# Mutating an antibody against a RelE/StbE family toxin

The target is a bacterial mRNA interferase of the RelE/StbE family, the toxin of a type II toxin-antitoxin system. Its site is mostly helical, with hydrophobic side chains beside a stretch rich in basic residues.

Target sequence: MMNIRFHKNFEKQYKKLKKREQKKVQERLELFLKNPFNSQLNNHSLKGRYTDYRSINITGDLRAIYKFISEEECIFVVVDSHSNLYS

Starting antibody Fv: VH: EVQLVESGGGLVQPGRSLRLSCTASGFTSIAQVMDWVRQAPGKGLEWVAEIISLIRLIHTEYAESVKGRFTISRDDSKSIVYLQMNSLRTEDTALYYCTRQQLFSGSNDTHSGMDVWGKGTTVTVSS VL: DIQMTQSPSSVSASVGDRVTITCRASQSVDDDLNWYQQKPGKAPKLLIYKASSLHSGVPSRFSGSGSGTDFTLTISSLQPEDFASYFCQQDDGKVLTFGGGTKVEME

Antibody residues are labelled heavy or light and numbered sequentially along each chain. All structures and effects here come from a model's assessment of the interface, not from measurement. Each variant is built from and compared with the running best, initially the starting design.

## Heavy Gln101→Asp, Ser107→Trp, Asp109→Glu and Ser112→Glu

In CDR-H3, heavy Ser112 hydrogen-bonds to target Lys23, while the other three only graze target Arg20, Lys23 or Lys24. What does adding bulk and negative charge do?

Result: The mutations are predicted to be very harmful. The model cannot place the antibody reliably, so the cause is unclear, but complementary charge alone seems insufficient.

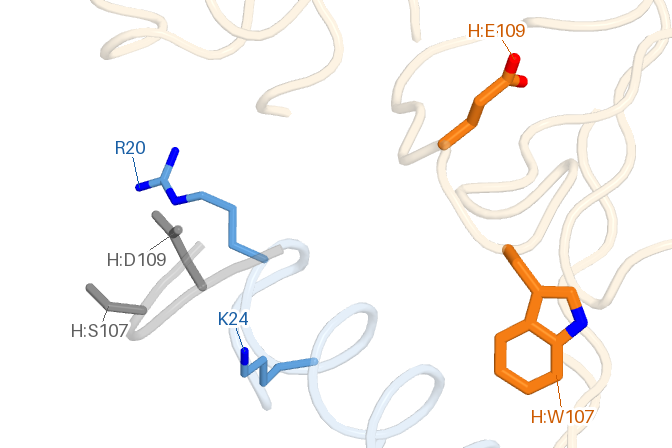
Heavy Ser107→Trp and Asp109→Glu are overlaid on the earlier pose, with old side chains gray, new ones orange, and target Arg20 and Lys24 blue. These views use one predicted model apiece and draw its polar contacts as dashes; the discussion ignores those that don't recur across predictions.

## Heavy Ser29→Leu, Ile30→Thr, Leu54→Met and Arg56→Leu

Heavy Leu54 nestles among target Phe6, Tyr14, Gln26 and Leu29, and heavy Ile30 meets target Glu30 and Leu33. The other two make little or no contact. How does reshaping CDR-H1 and CDR-H2 fare?

Result: This variant is much less likely to bind, by the model. No dependable pose emerges; disturbed hydrophobic packing at heavy positions 30 and 54 is one possible cause.

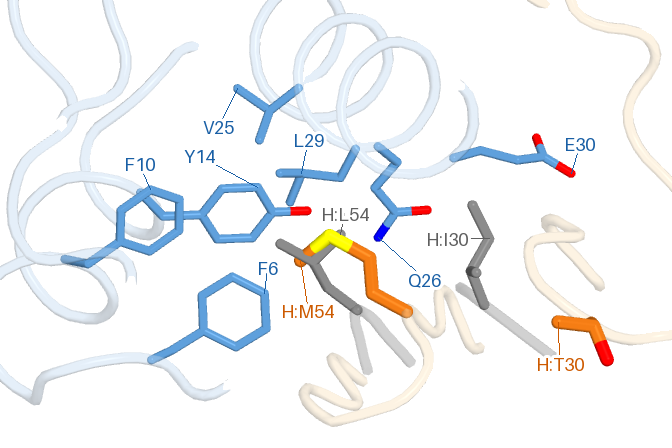
Heavy Leu54→Met and Ile30→Thr appear with target Phe6, Tyr14, Leu29 and Glu30.

## Heavy Arg56→Thr and Asn108→Asp

Heavy Arg56 brushes target Phe6, and heavy Asn108 hydrogen-bonds to the backbone of target Gly60. What follows from removing a positive charge and adding a negative one?

Result: The pair is predicted to be helpful and enters the running best. Heavy Asp108 keeps the backbone bond and rests against target Thr59, heavy Thr56 skims target Phe6 and Glu11, and heavy Ser29 gains a hydrogen bond to target Glu30. The charge shift may suit this basic site, though neither mutation is tested alone.

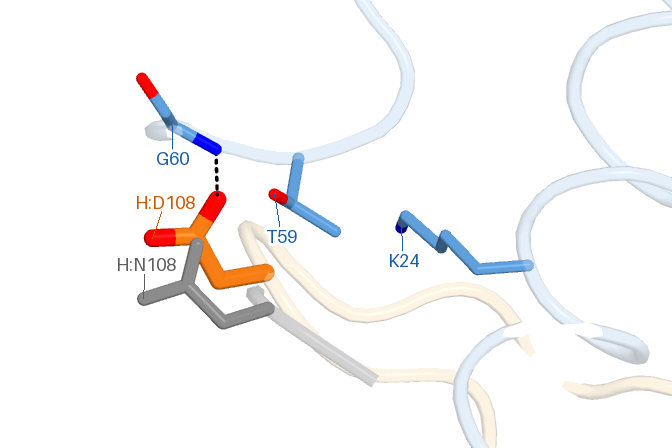
Heavy Asn108→Asp appears with target Lys24, Thr59 and Gly60.

## Heavy Ala31→Leu, Ile55→Val, Leu57→Asp and Ser107→Ile

Heavy Ile55 covers target Ile4 and Phe6, and heavy Leu57 lies against target Phe6, Phe10, Glu11 and Tyr14. Heavy Ala31 contacts target Gln26 and Glu30, while heavy Ser107 grazes target Lys24 and Arg28. How does redistributing hydrophobic bulk affect the design?

Result: It is expected to hurt greatly. The pose is uncertain, but placing aspartate among aromatic rings and beside a glutamate is plausibly costly.

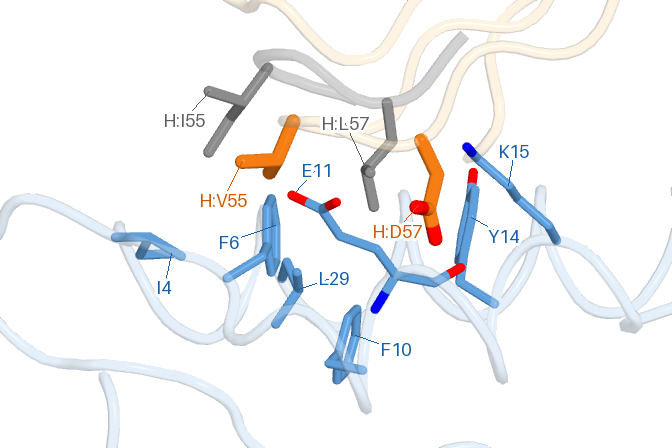
Heavy Leu57→Asp and Ile55→Val are overlaid on the earlier pose with target Ile4, Phe6, Glu11 and Tyr14.

## Heavy Ile30→Val and Asp108→Leu

Heavy Ile30 touches target Leu29, Glu30 and Leu33, and heavy Asp108 engages target Thr59 and Gly60. What happens when the first shrinks and the second turns nonpolar?

Result: The change is computed to be strongly unfavorable, with no trustworthy pose. Valine offers less packing surface and leucine's side chain cannot hydrogen-bond, so either could be responsible.

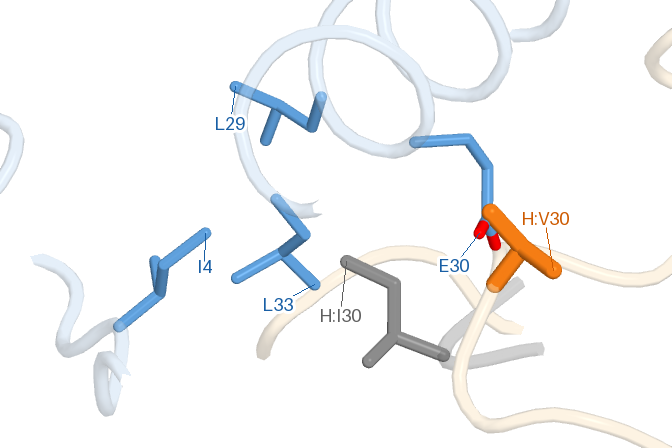
Heavy Ile30→Val is overlaid on the earlier pose with target Leu29, Glu30 and Leu33.

## Heavy Ser29→Met and Gly106→Ser

Heavy Ser29 hydrogen-bonds to target Glu30, and the backbone of heavy Gly106 bonds to target Lys24. What do larger residues do here?

Result: They are predicted to weaken binding sharply. The complex is too uncertain to show why, although methionine lacks serine's hydroxyl and replacing glycine can restrict a loop.

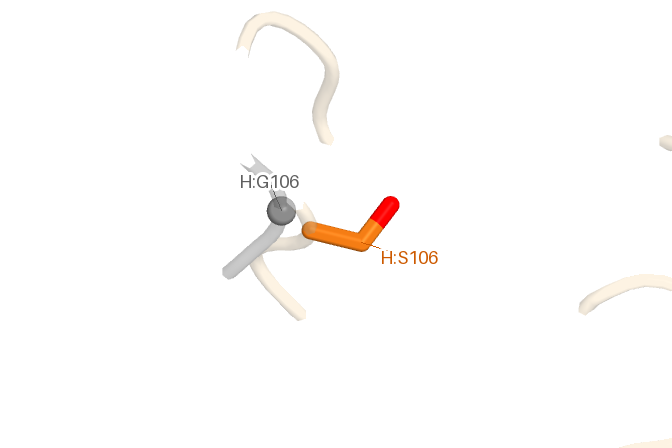
Heavy Gly106→Ser is shown with no target residue near enough to draw.

## Light Gly93→Tyr and Leu96→Asn

Both CDR-L3 residues make only glancing contact with target Lys19. How do a ring and an amide fare at this edge?

Result: The pair is predicted to be harmful. The model settles on no clear arrangement, and the faint original contacts do not explain the decline.

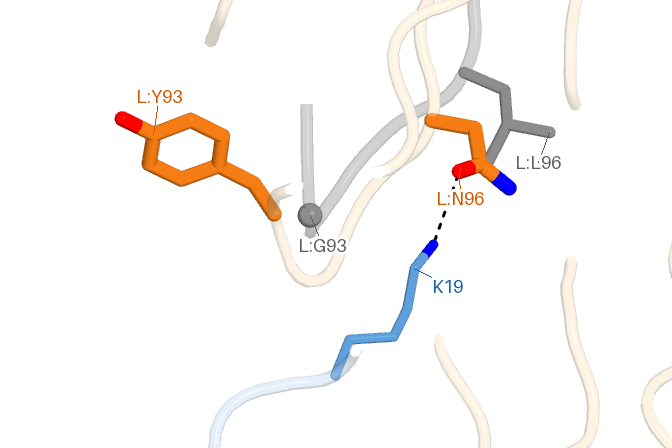
Light Gly93→Tyr and Leu96→Asn appear with target Lys19.

## Heavy Leu57→Tyr, Ser105→Arg and Ser107→Thr, with light Leu96→Lys

Heavy Leu57 sits on the target's aromatic patch, and heavy Ser105 hydrogen-bonds to target Glu27. Heavy Ser107 and light Leu96 skim basic target residues. What comes of larger side chains and added positive charge?

Result: By the model, this variant is far less likely to bind. Without a reliable pose, repulsion from the target's lysines and crowding at the patch remain conjectures.

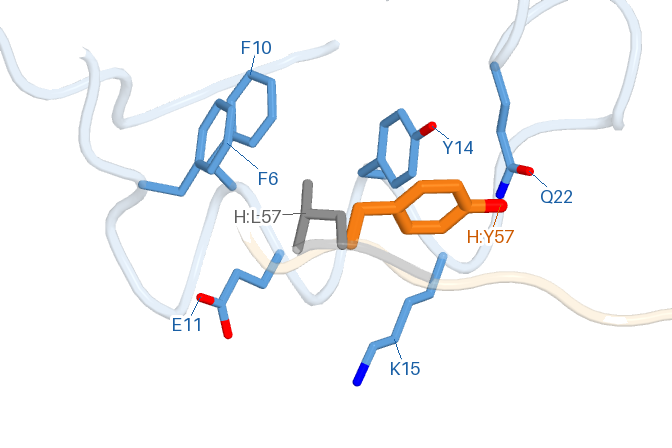
Heavy Leu57→Tyr is overlaid on the earlier pose with target Phe6, Phe10, Glu11 and Tyr14.

## Heavy Ala31→Ser, Leu54→Phe, Thr56→Leu and Asp109→Trp

Heavy Ala31 meets target Gln26 and Glu30, heavy Leu54 occupies the hydrophobic patch, and heavy Thr56 borders it. Heavy Asp109 now forms a salt bridge with target Arg20. What does enlarging all four do?

Result: The combination is computed to be highly unfavorable and yields no credible pose. Tryptophan cannot keep the salt bridge, and phenylalanine may fit poorly in leucine's place.

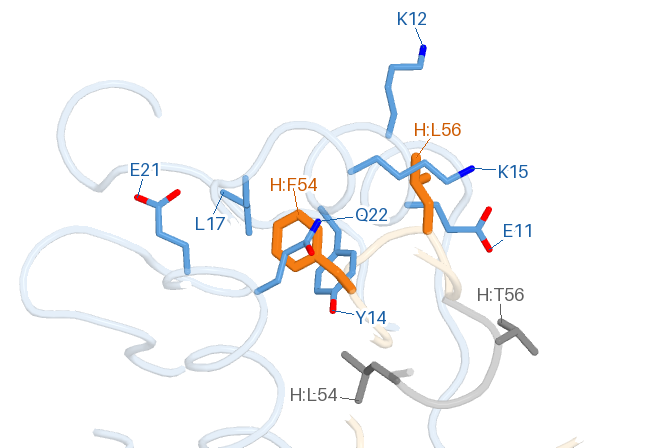
Heavy Leu54→Phe and Thr56→Leu are overlaid on the earlier pose with target Glu11, Tyr14, Lys15 and Gln22.

## Heavy Val33→Ile and Asp108→Asn, with light Asp30→Arg and Asp92→Tyr

Heavy Val33 touches target Lys23, and heavy Asp108 contacts target Thr59 and Gly60. Light Asp30 grazes target Arg20, while light Asp92 has no lasting partner. What happens when valine grows and three acids go?

Result: The set is predicted to strengthen binding greatly, and this variant becomes the running best. Heavy Ile33 leans on target Gln26, light Tyr92 brushes target Lys19, and the restored heavy Asn108 makes only faint contacts. Light Arg30 sits near the like-charged target Arg20, and heavy Ile52 and Ser53 lose interactions with target Lys19 and Gln26, respectively. These changes do not readily explain the gain, and no single mutation can take the credit.

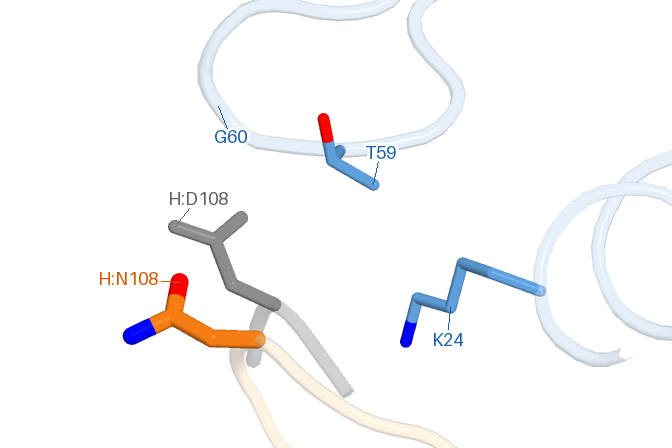
Heavy Asp108→Asn appears with target Lys24, Thr59 and Gly60.

## Heavy Ile55→Gly and Thr56→Ser, with light Asp32→Glu and Lys94→His

Heavy Ile55 covers target Ile4 and Phe6, with heavy Thr56 alongside. Light Asp32 forms a salt bridge with target Arg20, and light Lys94 hydrogen-bonds to the backbone of target Lys15 and Leu17. How does trimming CDR-H2 while swapping these polar residues fare?

Result: The mutations are expected to hurt. Light His94 makes a backbone hydrogen bond to target Lys19, but the other three lose steady contact. Some CDR-H3 contacts also go, and gains at heavy Ile33, Ile52 and Ser53 apparently fail to compensate.

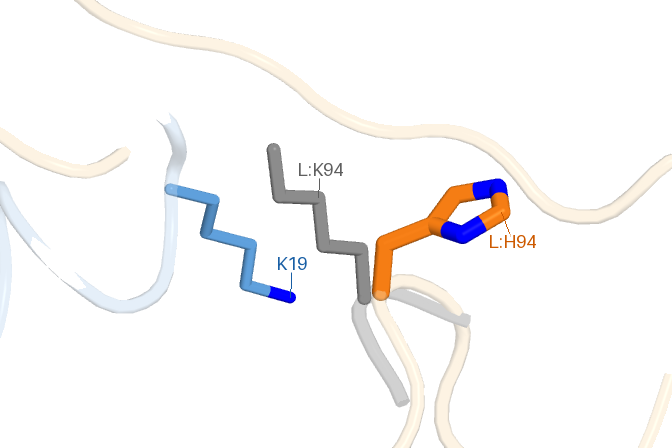
Light Lys94→His appears with target Lys19, the old binder overlaid on the new pose.

## Heavy Leu57→Tyr and light Lys94→Gln

Heavy Leu57 contacts target Phe6, Phe10, Glu11 and Tyr14, while light Lys94 reaches the target's backbone. What do tyrosine and glutamine do in their places?

Result: This pair is computed to be unfavorable. Heavy Tyr57 trades target Phe6 and Phe10 for Lys15, and light Gln94 merely skims target Lys19 and Gln22. Poorer hydrophobic contact, lost backbone bonds or both may be the reason.

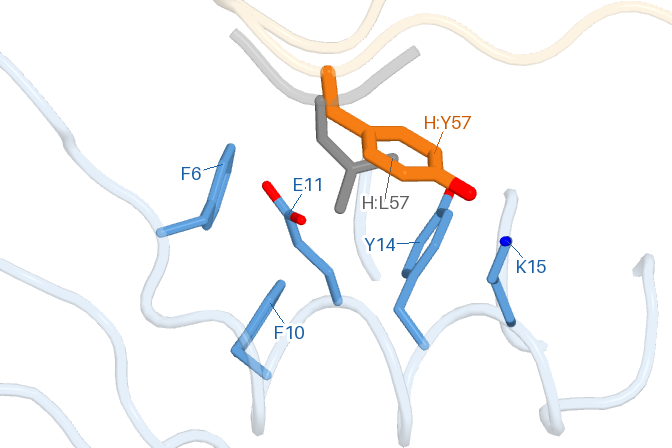
Heavy Leu57→Tyr appears with target Phe6, Phe10, Tyr14 and Lys15.

## Heavy Leu57→Ile, Thr110→Met and Ser112→Asp, with light Lys94→Glu

Heavy Thr110 and Ser112 hydrogen-bond to target Glu27 and Lys23, respectively. Heavy Leu57 covers the aromatic patch, and light Lys94 bonds to the target's backbone. What follows from altering their shapes and charges?

Result: Binding is predicted to weaken drastically, and the pose is unresolved. Methionine lacks a hydroxyl and glutamate cannot donate to backbone carbonyls, so lost hydrogen bonds may contribute.

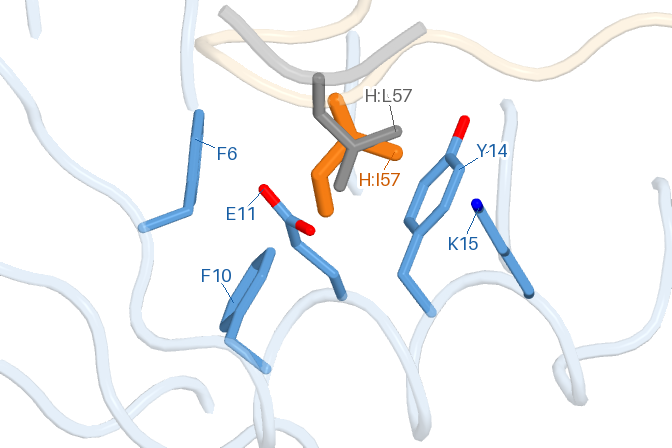
Heavy Leu57→Ile is overlaid on the earlier pose with target Phe6, Phe10 and Tyr14.

## Heavy Asp109→Glu and light Lys94→Thr

Heavy Asp109 pairs with target Arg20, and light Lys94 bonds to target Lys15 and Leu17. What happens with a longer acid and a short, neutral replacement for lysine?

Result: The pair is expected to hurt badly. Both positions lose those interactions, and target Arg20 also loses its hydrogen bond with heavy His111 and its salt bridge with light Asp31. This network probably depends on geometry as well as charge, though either mutation could disturb it.

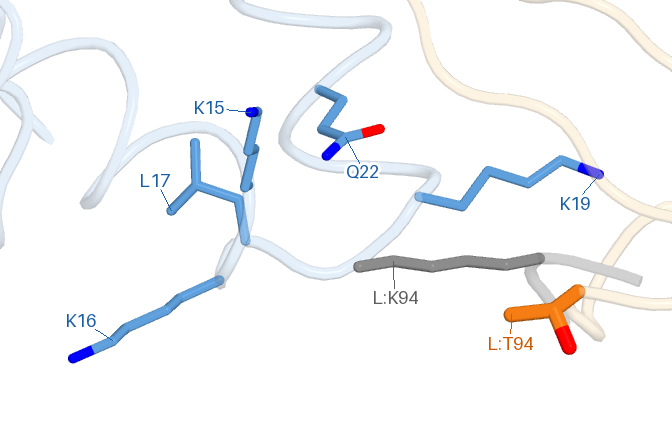
Light Lys94→Thr appears with target Lys15, Leu17 and Lys19.

## Light Asp32→Glu and Lys94→Asn

Light Asp32 pairs with target Arg20 from CDR-L1, while light Lys94 holds the target's backbone. How do a longer acid and a short amide compare?

Result: The model makes this variant less likely to bind. Light Glu32 only grazes target Arg20, and light Asn94 only brushes target Lys19. Heavy Asp109, heavy His111 and light Asp31 also lose their bonds to target Arg20, again suggesting that side-chain reach matters.

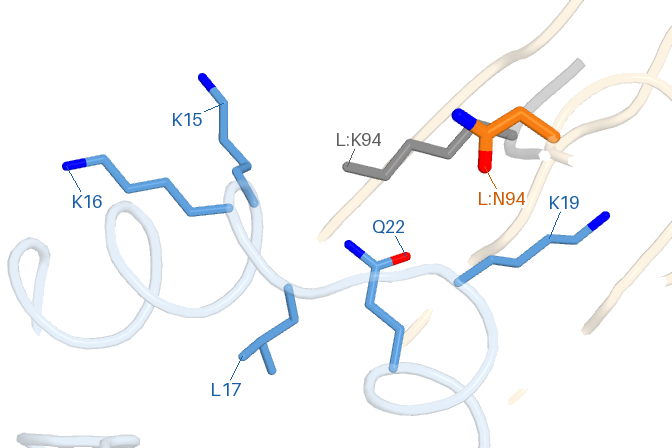
Light Lys94→Asn appears with target Lys15, Leu17 and Lys19.

## Heavy Gly106→Glu, with light Arg30→Leu, Asp31→Ser and Asp32→Asn

Light Asp31 and Asp32 form salt bridges with target Arg20, with light Arg30 nearby. The backbone of heavy Gly106 bonds to target Lys24. What does neutralizing this CDR-L1 stretch while adding an acid to CDR-H3 do?

Result: It is predicted to be severely harmful. Heavy Glu106 keeps the backbone bond, but target Arg20 loses both light-chain salt bridges and its bond to heavy His111. Those losses likely outweigh any relief from removing light Arg30.

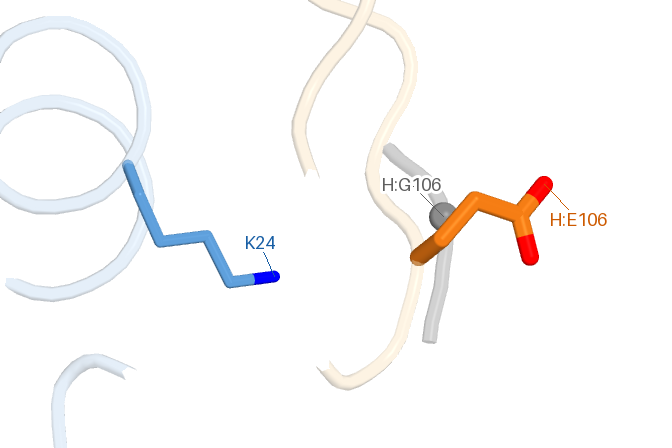
Heavy Gly106→Glu appears with target Lys24.

## Heavy Ala31→Tyr and Ile52→Met

Heavy Ala31 rests against target Gln26, and heavy Ile52 skims target Tyr14, Gln22 and Gln26. What do longer side chains do here?

Result: They are predicted to be harmless but no real help, so the running best stays. Heavy Tyr31 adds contact with target Glu30, and heavy Met52 lies against target Lys19 and Gln22. Heavy His111 and light Asp31 lose their bonds to target Arg20, perhaps cancelling the extra packing.

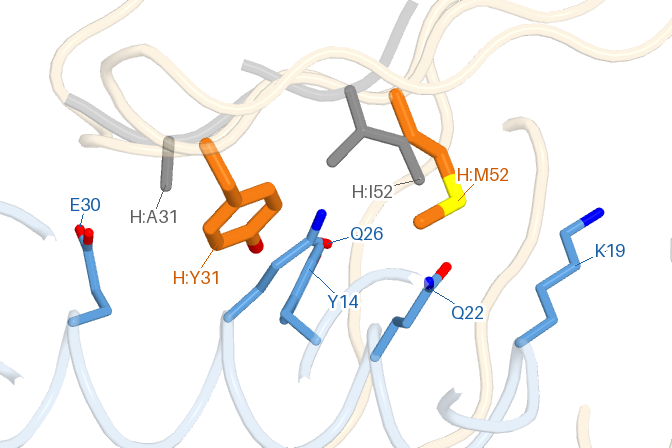
Heavy Ile52→Met and Ala31→Tyr appear with target Lys19, Gln22, Gln26 and Glu30.

## What this target wants from a binder

The overall best design carries heavy Val33→Ile and Arg56→Thr with light Asp30→Arg and Asp92→Tyr. By the model, it is far more likely to bind than the start, and its interface is predicted with moderate confidence.

Final sequence: VH: EVQLVESGGGLVQPGRSLRLSCTASGFTSIAQIMDWVRQAPGKGLEWVAEIISLITLIHTEYAESVKGRFTISRDDSKSIVYLQMNSLRTEDTALYYCTRQQLFSGSNDTHSGMDVWGKGTTVTVSS VL: DIQMTQSPSSVSASVGDRVTITCRASQSVRDDLNWYQQKPGKAPKLLIYKASSLHSGVPSRFSGSGSGTDFTLTISSLQPEDFASYFCQQDYGKVLTFGGGTKVEME

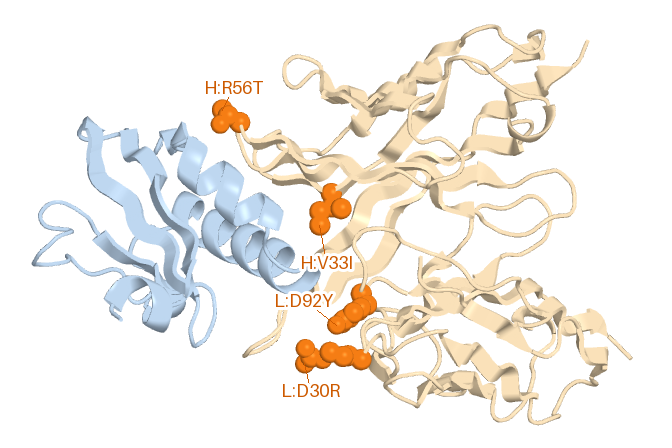
The whole final complex shows the target in pale blue, the binder in pale orange, and side chains that differ from the start as orange spheres.

The predictions favor aliphatic side chains on the hydrophobic surface formed by target Ile4, Phe6, Phe10, Tyr14, Leu29 and Leu33, supplied here by heavy Ile30, Leu54, Ile55 and Leu57. Around target Arg20 they favor short acids at heavy 109 and light 31 and 32, assisted by heavy His111. Heavy Glu50 and light Asp91, never varied, pair with target Lys19, and the latter also with target Lys23.

The favored design also uses small hydroxyl residues, heavy Ser105, Thr110 and Ser112, to bond with target Glu27 and Lys23, and a long donor, light Lys94, to reach the target's backbone.

Because the mutations come in groups, lessons about single positions remain inferences. With that caution, the predictions argue against shrinking, charging or enlarging the central hydrophobic residues, lengthening or neutralizing the aspartates that bridge to target Arg20, and replacing light Lys94. They favor well-placed acids over simply having more of them.